# Substitutions in a nanobody against a Chitinophaga HTH domain-containing protein

Target, an HTH domain-containing protein from Chitinophaga (possibly a single domain of it): MHAYKVIYHLKKISQSIGRTSTGTPKELAQKLNICERQVHRYIQLLKRLGSPIDYCRKRKSYYYKIKGHFSAEFTPFEEENTH

Starting nanobody, numbered sequentially along the chain: QVQLQESGGGLVQAGGSLRLSCAASERIPLAYTMGWFRQGPGKEREFAAAINLLLGYTYYADSVKGRFTISRDNDKNTVYLQMNSLKPDDTAVYYCAAVAPAGYEAILLPEGYGYWGQGTQVTVSS

Backbone model:
């Protein structure tokens, strides 16, 4: 797996989280044509990189959380790449 | 060892703008996040803004949201803080800092940051 492919998946997942439209981990894995284990790895990596991700069972999606006294606006990266 | 140097501070009237720069002496690993903290008179150092160098995620304290914009130029090893609509309460020493990947809450707290600049004074007069 090339490093730029990992970055591509991280960006794509991050964009879907921003729209609160990932689906369940299984559904996200299916959309990306990867295994569910790899989805969990990408989510953990995004969290380590500073993404404030949680999961909402009602919406069946990952989303970005905001906390009160320490809350800061998190702005997900948006990029249209043309090769 | 990485050295961080802030510039762009100074005296400005309320409602004015300033642009701070933070130059790193060498390339910082892209997984790092760079941030700005500030310490006003008689106050503790508090988070202002941060940016992840790899993915471009940005973070803003509620007190500066909508007025400050952080950006990065990885080719120049530099981050910028554009400060608009400045208020007297924005008067502080502004510190640039960098932190290794350790999650969202570490980004907001000065204790997690391993590299610090010397600070630049921003003074906003009424």
């Amino acid at each position: 797996m090339h490093a730029y492919k990992v970055i591509y998946h991280l960006k794509k997942i991050s964009q879907s989280i921003g729209r609160t439209s990932t689906g369940t981990p299984k559904e996200l894995a299916q959309k990306l044509n990867i295994c569910e284990r790899q989805v969990h790895r990408y989510i953990q990596l995004l969290k380590r990189l500073g993404s404030p991700i949680d999961y909402c069972r009602k919406r069946k999606s990952y989303y970005y959380k905001i906390k009160g006294h320490f809350s800061a606006e998190f702005t997900p990266f948006e990029e249209e790449n043309t090769h | 060892q990485v050295q961080l140097q802030e510039s762009g501070g100074g005296l400005v009237q309320a409602g004015g703008s300033l642009r701070l720069s933070c130059a790193a002496s060498e390339r910082i690993p892209l997984a790092y996040t760079m941030g700005w903290f500030r310490q006003g008179p008689g106050k503790e150092r508090e988070f202002a803004a941060a940016i992840n160098l790899l993915l471009g995620y940005t973070y803003y304290a509620d007190s500066v949201k909508g007025r400050f914009t952080i950006s990065r130029d990885n080719d120049k090893n530099t981050v910028y803080l554009q400060m608009n609509s400045l208020k007297p309460d924005d008067t502080a020493v502004y510190y640039c800092a960098a932190v290794a990947p350790a999650g969202y809450e570490a980004i907001l707290l000065p204790e997690g940051y391993g590299y610090w600049g010397q600070g630049t004074q921003v003074t906003v007069s009424s």

All structures and binding effects described here are predictions from computer models, not measurements.

1. L54→F, in CDR2 of the starting nanobody, was disfavored by the calculation. Leucine had rested against target I7, whereas the mutant could not be placed reliably on the target. Both side chains are hydrophobic, so the trouble may have been the size and rigidity of the ring. The starting design remained the current lead.

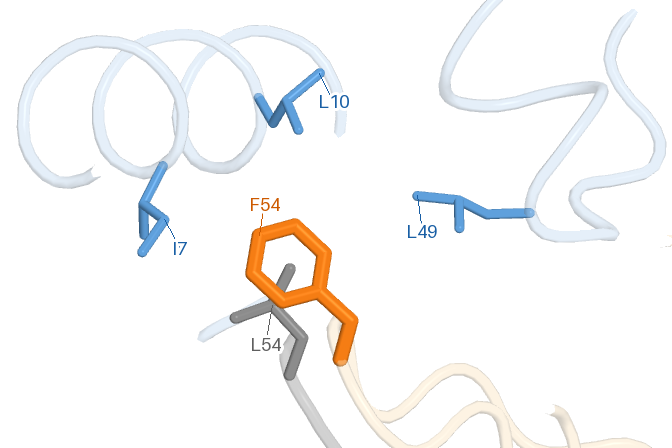
L54→F near target I7, L10 and L49, with the old side chain gray, the new one orange and target residues blue, as in all close-ups. These views use one predicted model apiece and draw its polar contacts as dashes; the text counts only contacts that most of the models share.

2. The mutant L55→T/P101→A/E105→P was predicted to be damaging and was dropped. L55 in CDR2 had leaned on target L49. In CDR3, P101 had grazed target R48 and L49, and E105 had formed a salt bridge with target K67. No dependable arrangement emerged for the mutant. It had less hydrophobic surface and one charge fewer, but these effects could not be separated.

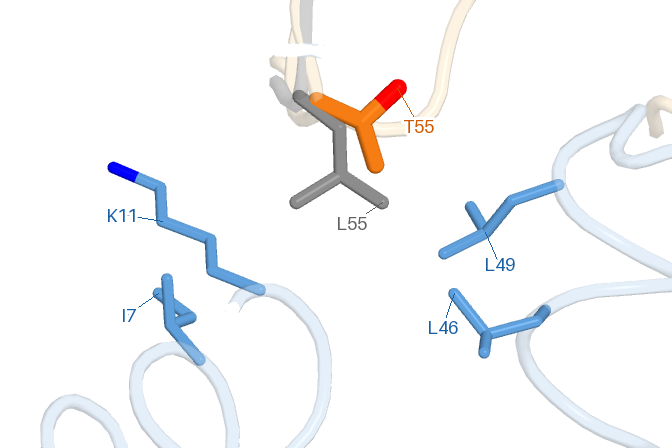
L55→T, overlaid on the earlier pose, with target I7, K11, L46 and L49.

3. The calculation disfavored L55→V/G56→V/Y104→W, leaving the current lead unchanged. Besides shortening L55, it added a side chain to CDR2 G56, which lay close to target T75 and F77. It also enlarged CDR3 Y104, which had contacted target P52 and hydrogen-bonded to the backbone of target A72. Crowding was plausible, but the mutant's position was too uncertain to show it.

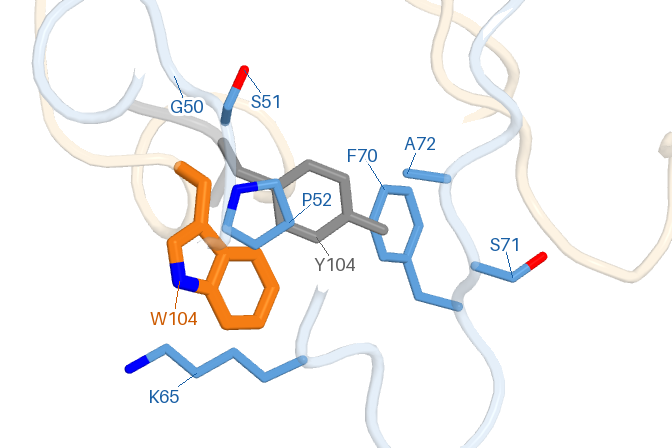
Y104→W with target residues including P52, F70 and A72.

4. P101→R/G103→A/Y104→F, all in CDR3, was predicted to be damaging and was not kept. G103 had made a backbone-to-backbone hydrogen bond with target R48. The mutant brought a positive charge near that arginine, restricted the flexible glycine position and removed the Y104 hydroxyl. Without a trustworthy model of the complex, no single substitution could be blamed.

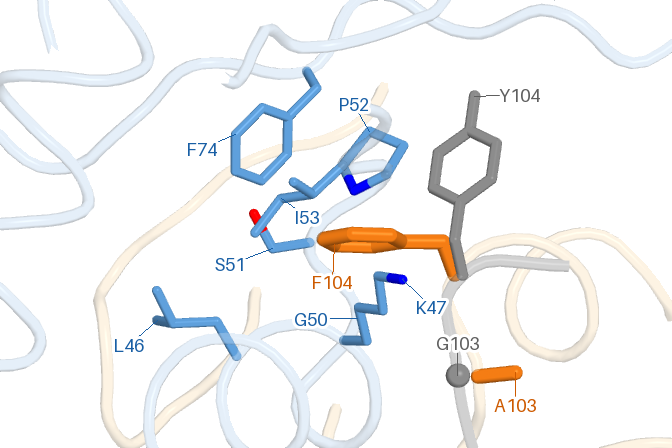
Y104→F and G103→A, overlaid on the earlier pose, with target residues including K47, G50, P52 and F74.

5. Y59→L in CDR2 was disfavored by the calculation and discarded. The tyrosine had lain against target G50 and F74 and hydrogen-bonded to the G50 backbone. The leucine mutant found no convincing placement. A glycine leaves the backbone accessible to a flat ring with a polar tip, and leucine probably could not fill that role.

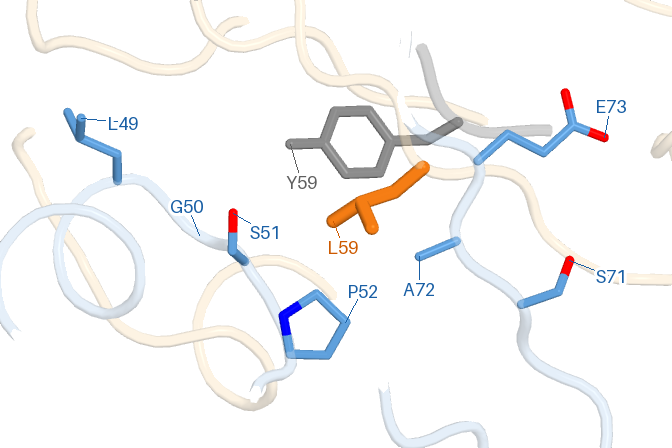
Y59→L with target residues including G50, S51 and E73.

6. On its own, L55→R was predicted to be damaging, so the current lead stood. Leucine's contact with target L49 gave way to an unresolved interface. A charged group probably suited this hydrophobic patch poorly, particularly with the like charge of target K11 nearby.

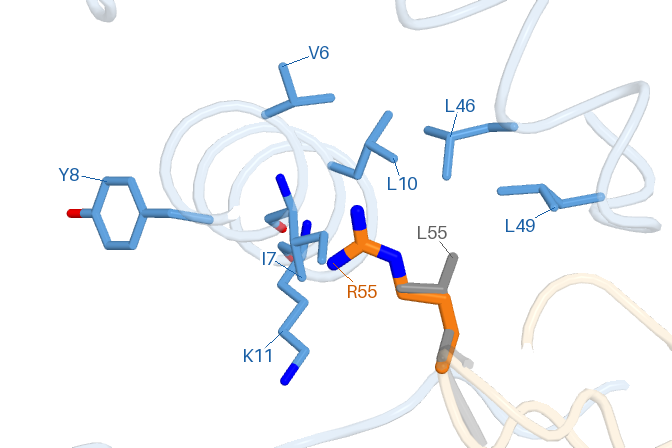
L55→R, overlaid on the earlier pose, with target residues including I7, L10, K11 and L49.

7. L55→M/G103→D/Y104→F was favored by the calculation and became the current lead. M55 kept the contact with target L49 and also reached target L10 and K11, as a long, flexible, nonpolar side chain can. D103 lost the backbone bond to target R48 and only skimmed target K47, R48 and G50. F104 gave up the bond to target A72 but met target P52, I66, H69 and F70. The broader nonpolar contact may have helped, although the gain belonged to the combination.

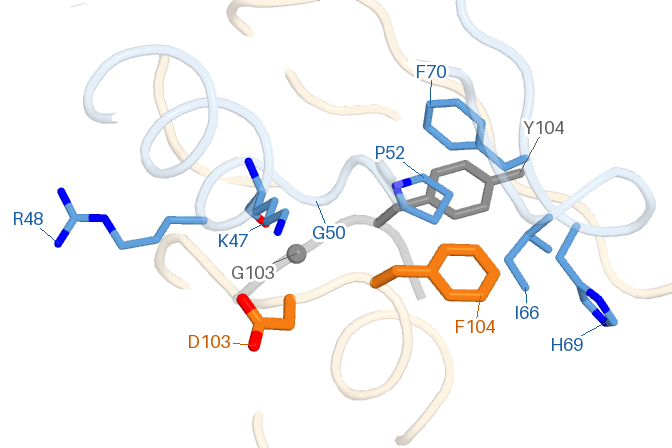
Y104→F and G103→D with target residues including K47, R48, P52, I66, H69 and F70.

8. I107→T in CDR3 was predicted to be severely damaging and was rejected. In the current lead, isoleucine made only glancing contact with target G50, yet the mutant could not be positioned with any certainty. That small contact hardly explained the loss. The nonpolar side chain may also have supported the loop's shape.

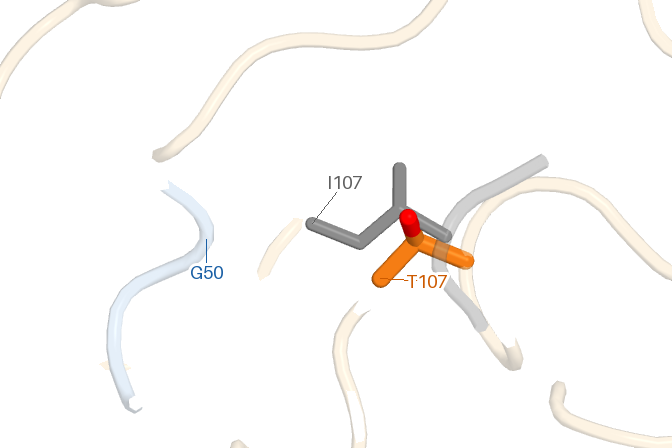
I107→T, overlaid on the earlier pose, with target G50.

9. The calculation strongly disfavored the CDR2 mutant G56→V/T58→Q/Y59→V, and it was set aside. In the current lead's model, G56 had no lasting target contact, T58 paired its backbone with that of target S71, and Y59 bonded to the target G50 backbone while touching target F70. The mutant had no well-defined docking. Losing the tyrosine was one possible cause, in line with mutant 5.

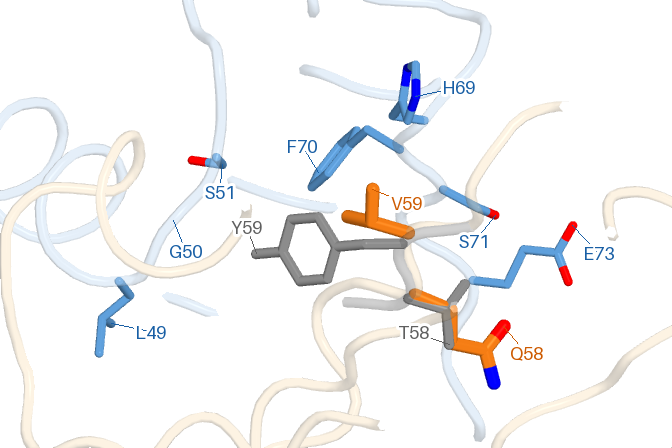
Y59→V and T58→Q, overlaid on the earlier pose, with target residues including G50, F70 and S71.

10. L54→Y was predicted to be highly damaging, and leucine was retained. As with phenylalanine, a defined contact with target I7 was replaced by an uncertain complex. Two separate aromatic substitutions had now fared poorly here, suggesting a site better suited to a compact aliphatic side chain.

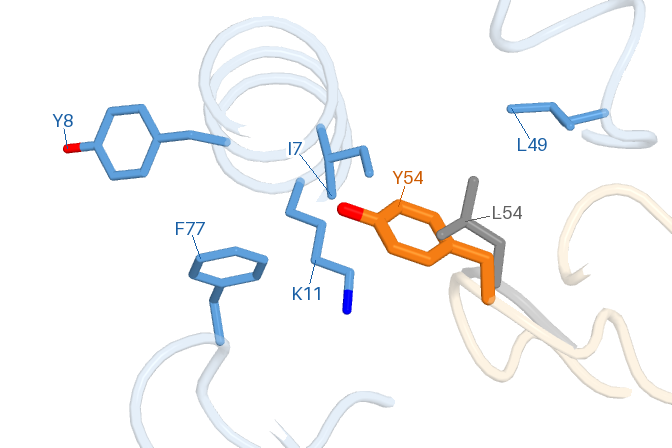
L54→Y, overlaid on the earlier pose, with target residues including I7, K11 and L49.

11. Y57→W/T58→H in CDR2 was predicted to be advantageous and was carried forward as the current lead. Y57 had hydrogen-bonded to target S14 and contacted target S51, F70, A72 and F74. W57 kept the S14 bond and settled among target L46, L49, G50, S51, F74 and P76. The backbone partner of position 58 moved from target S71 to T75, and binder I107 closed against target G50. Tryptophan's broad ring and NH donor seemed well matched to a hydrophobic site edged by serines, but it was not tested apart from H58.

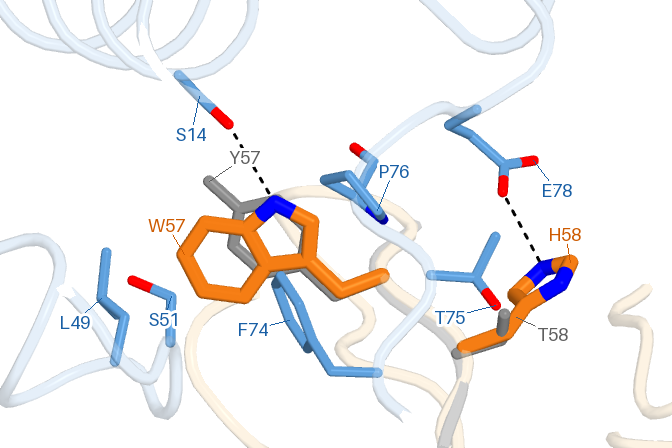
Y57→W and T58→H, with the old binder overlaid on the new pose, near target residues including S14, L49, F74, T75 and P76.

12. T33→P/P101→S/E105→D was heavily disfavored by the calculation and went no further. T33 in CDR1 had only brushed target L49, P101 had brushed target R48, and E105 no longer had a steady partner. These faint contacts did not account for the mutant's failure to dock reproducibly. Adding one proline and removing another may have altered the loop conformations.

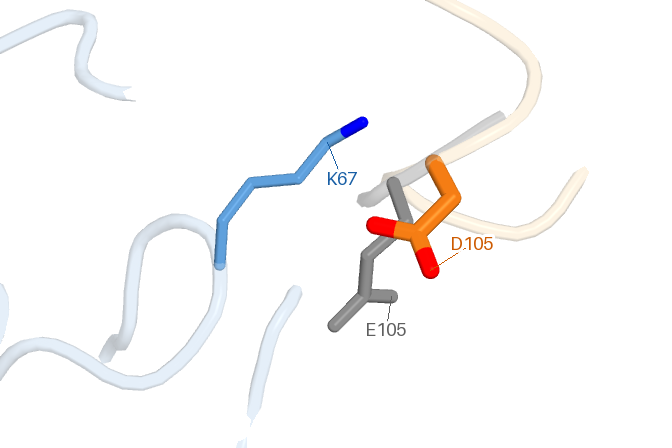
E105→D with target K67.

13. For M55→V/W57→F/D103→G, the predicted effect was very damaging, and the current lead was kept. M55 had lain along target L10 and K11, W57 had combined its broad hydrophobic contact with the bond to target S14, and D103 had been peripheral. The mutant's interface could not be modelled reliably. Valine has less reach and phenylalanine has no donor, so the CDR2 substitutions were the likelier suspects.

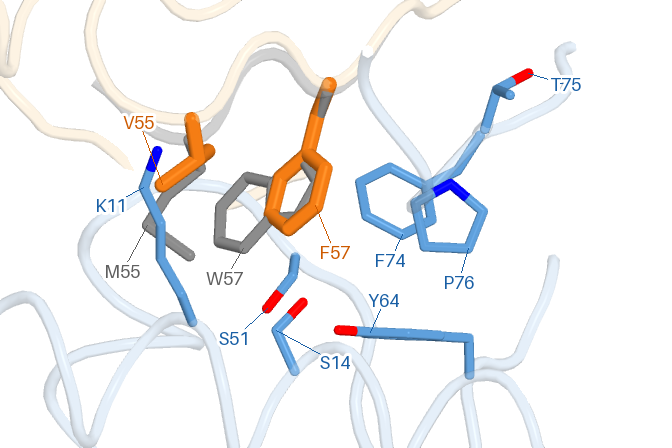
W57→F and M55→V, overlaid on the earlier pose, with target residues including K11, S14, F74 and P76.

14. The calculation also strongly disfavored L54→M/W57→V/E105→D, which was abandoned. L54 had contacted target I7 and L49, while E105 had no stable contact. No credible complex was obtained. Valine could neither cover the tryptophan's site nor bond to target S14, which may have been enough, although methionine's effect at 54 remained unknown.

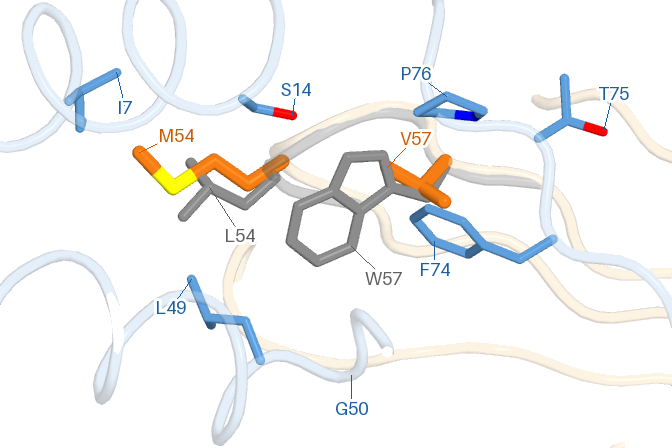
W57→V and L54→M, overlaid on the earlier pose, with target residues including I7, S14, L49 and F74.

15. F104→Y, a return to the starting residue, was favored by the calculation and gave the new current lead. Phenylalanine had been touching target P52 and F74. Tyrosine kept the P52 contact and restored the hydrogen bond to the backbone of target A72. Since only a hydroxyl was added, that bond was the likely source of the gain. Mutant 7 may therefore have improved in spite of its F104.

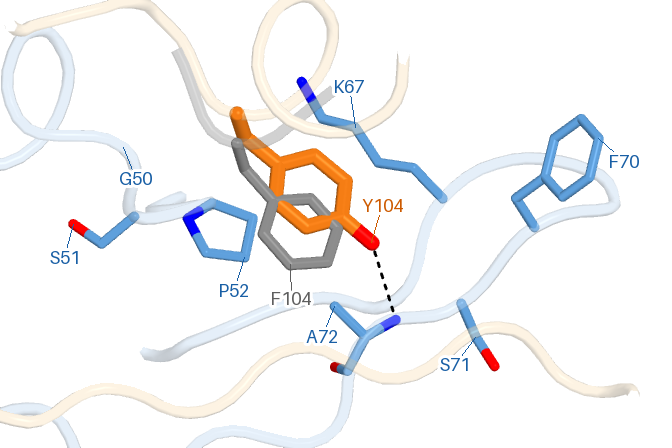
F104→Y with target residues including P52, F70 and A72.

16. H58→V/D103→G/E105→D was predicted to be tolerated, with about the same outcome as the current lead, which it did not replace. H58 had lightly touched target E73, F74 and T75, whereas V58 paired with the target S71 backbone and contacted S71 and E73. Position 103 still skimmed target K47, R48 and G50, and position 105 still had no steady partner. Unless their effects cancelled, these side chains mattered little, pointing indirectly to M55 and W57 for the earlier gains.

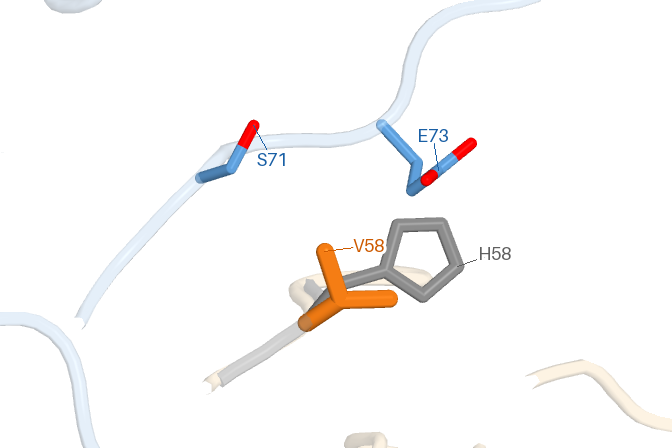
H58→V, with the old binder overlaid on the new pose, near target S71 and E73.

17. A31→G/M55→V/W57→F was predicted to be severely damaging and was not adopted. The nanobody shifted on the target. Position 31 in CDR1 grazed target L49 both before and after. V55 touched target L49 in place of L10 and K11. F57 lost the bond to target S14 and the contacts with L49 and G50, keeping L46, S51 and F74 and adding Y64. The shared substitutions with mutant 13 suggested that hydrophobicity alone was insufficient at 55 and 57, where reach and hydrogen bonding also seemed to count.

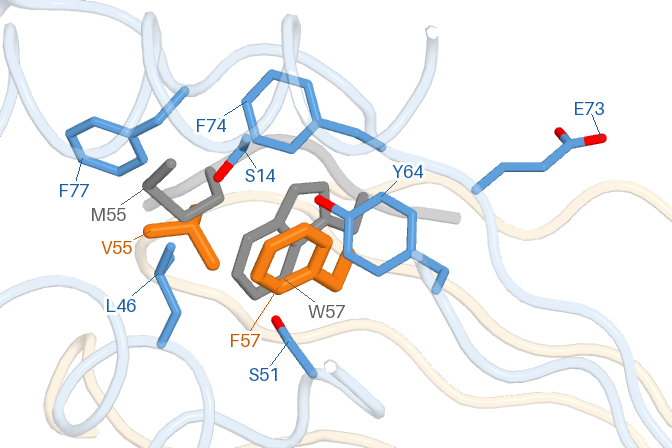
W57→F and M55→V with target residues including S14, L46, S51, Y64 and F74.

18. Y59→S was strongly disfavored by the calculation, so tyrosine stayed. Both the contact with target G50 and the bond to its backbone disappeared, and serine only brushed target E73 and F74. New contacts elsewhere did not compensate: binder H58 with target T75, framework D62 with target S71, and binder Y104 with target G50. A hydroxyl apparently needed the ring to carry it to its partner.

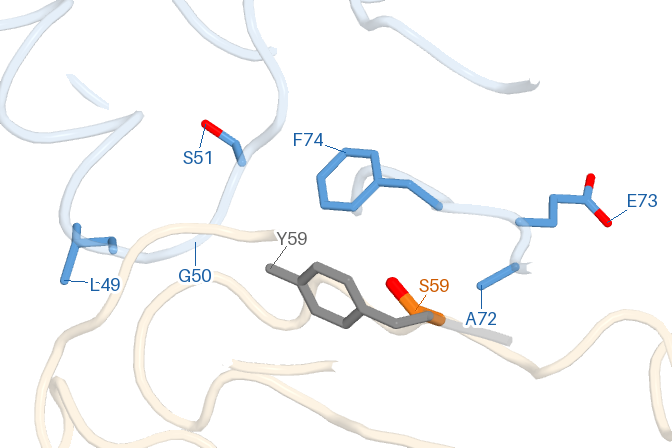
Y59→S with target residues including G50, E73 and F74.

19. The CDR3 mutant Y104→F/I107→P was predicted to be highly damaging and was rejected. Y104 had contacted target P52 and bonded to the target A72 backbone, and I107 had rested on target G50. The mutant's placement was unresolved. It undid the gain of mutant 15, and proline may additionally have distorted the loop.

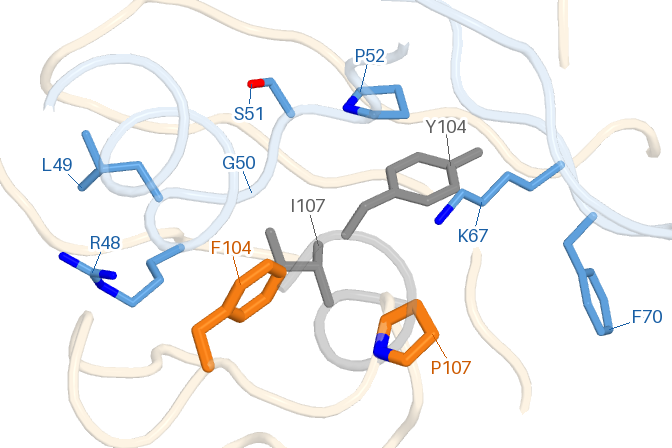
Y104→F and I107→P, overlaid on the earlier pose, with target residues including G50, P52 and F70.

The best design overall was mutant 15, which differed from the start by L55→M/Y57→W/T58→H/G103→D. The calculation favored it greatly over the starting nanobody, although its interface was modelled with only moderate confidence.

Final nanobody: QVQLQESGGGLVQAGGSLRLSCAASERIPLAYTMGWFRQGPGKEREFAAAINLLMGWHYYADSVKGRFTISRDNDKNTVYLQMNSLKPDDTAVYYCAAVAPADYEAILLPEGYGYWGQGTQVTVSS

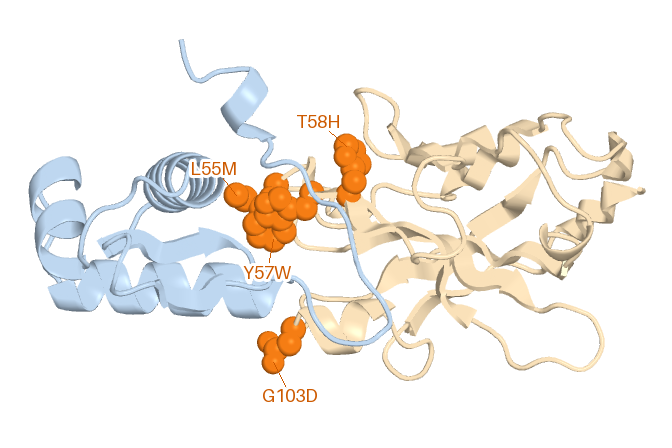
The whole final complex, with the target pale blue, the binder pale orange and side chains that differ from the start as orange spheres.

For this target, the predictions favored hydrophobic side chains combined with well-placed hydrogen bonds, many to the target's backbone. In CDR2, they preferred leucine at 54 against target I7, long and uncharged methionine at 55 against target L10 and K11, and tryptophan at 57, covering the site around target L46, L49 and F74 while bonding to S14. Tyrosines were favored at 59 and 104, with rings against target G50 and P52 and bonds to the backbones of G50 and A72, respectively. Isoleucine was preferred at 107, beside target G50. Binder N52 bonded to the target L49 backbone, P101 lay against L49, and A102 paired with the backbones of target R48 and G50, but none of these was varied alone.

Positions 58, 103 and 105 appeared more permissive. The predictions argued against aromatic rings at 54, arginine at 55, smaller nonaromatic residues at 59, loss of the hydroxyl at 104 and threonine at 107. Shorter side chains at 55 and 57, valine at 56, and adding or removing loop prolines were also disfavored, though only in combination with other substitutions.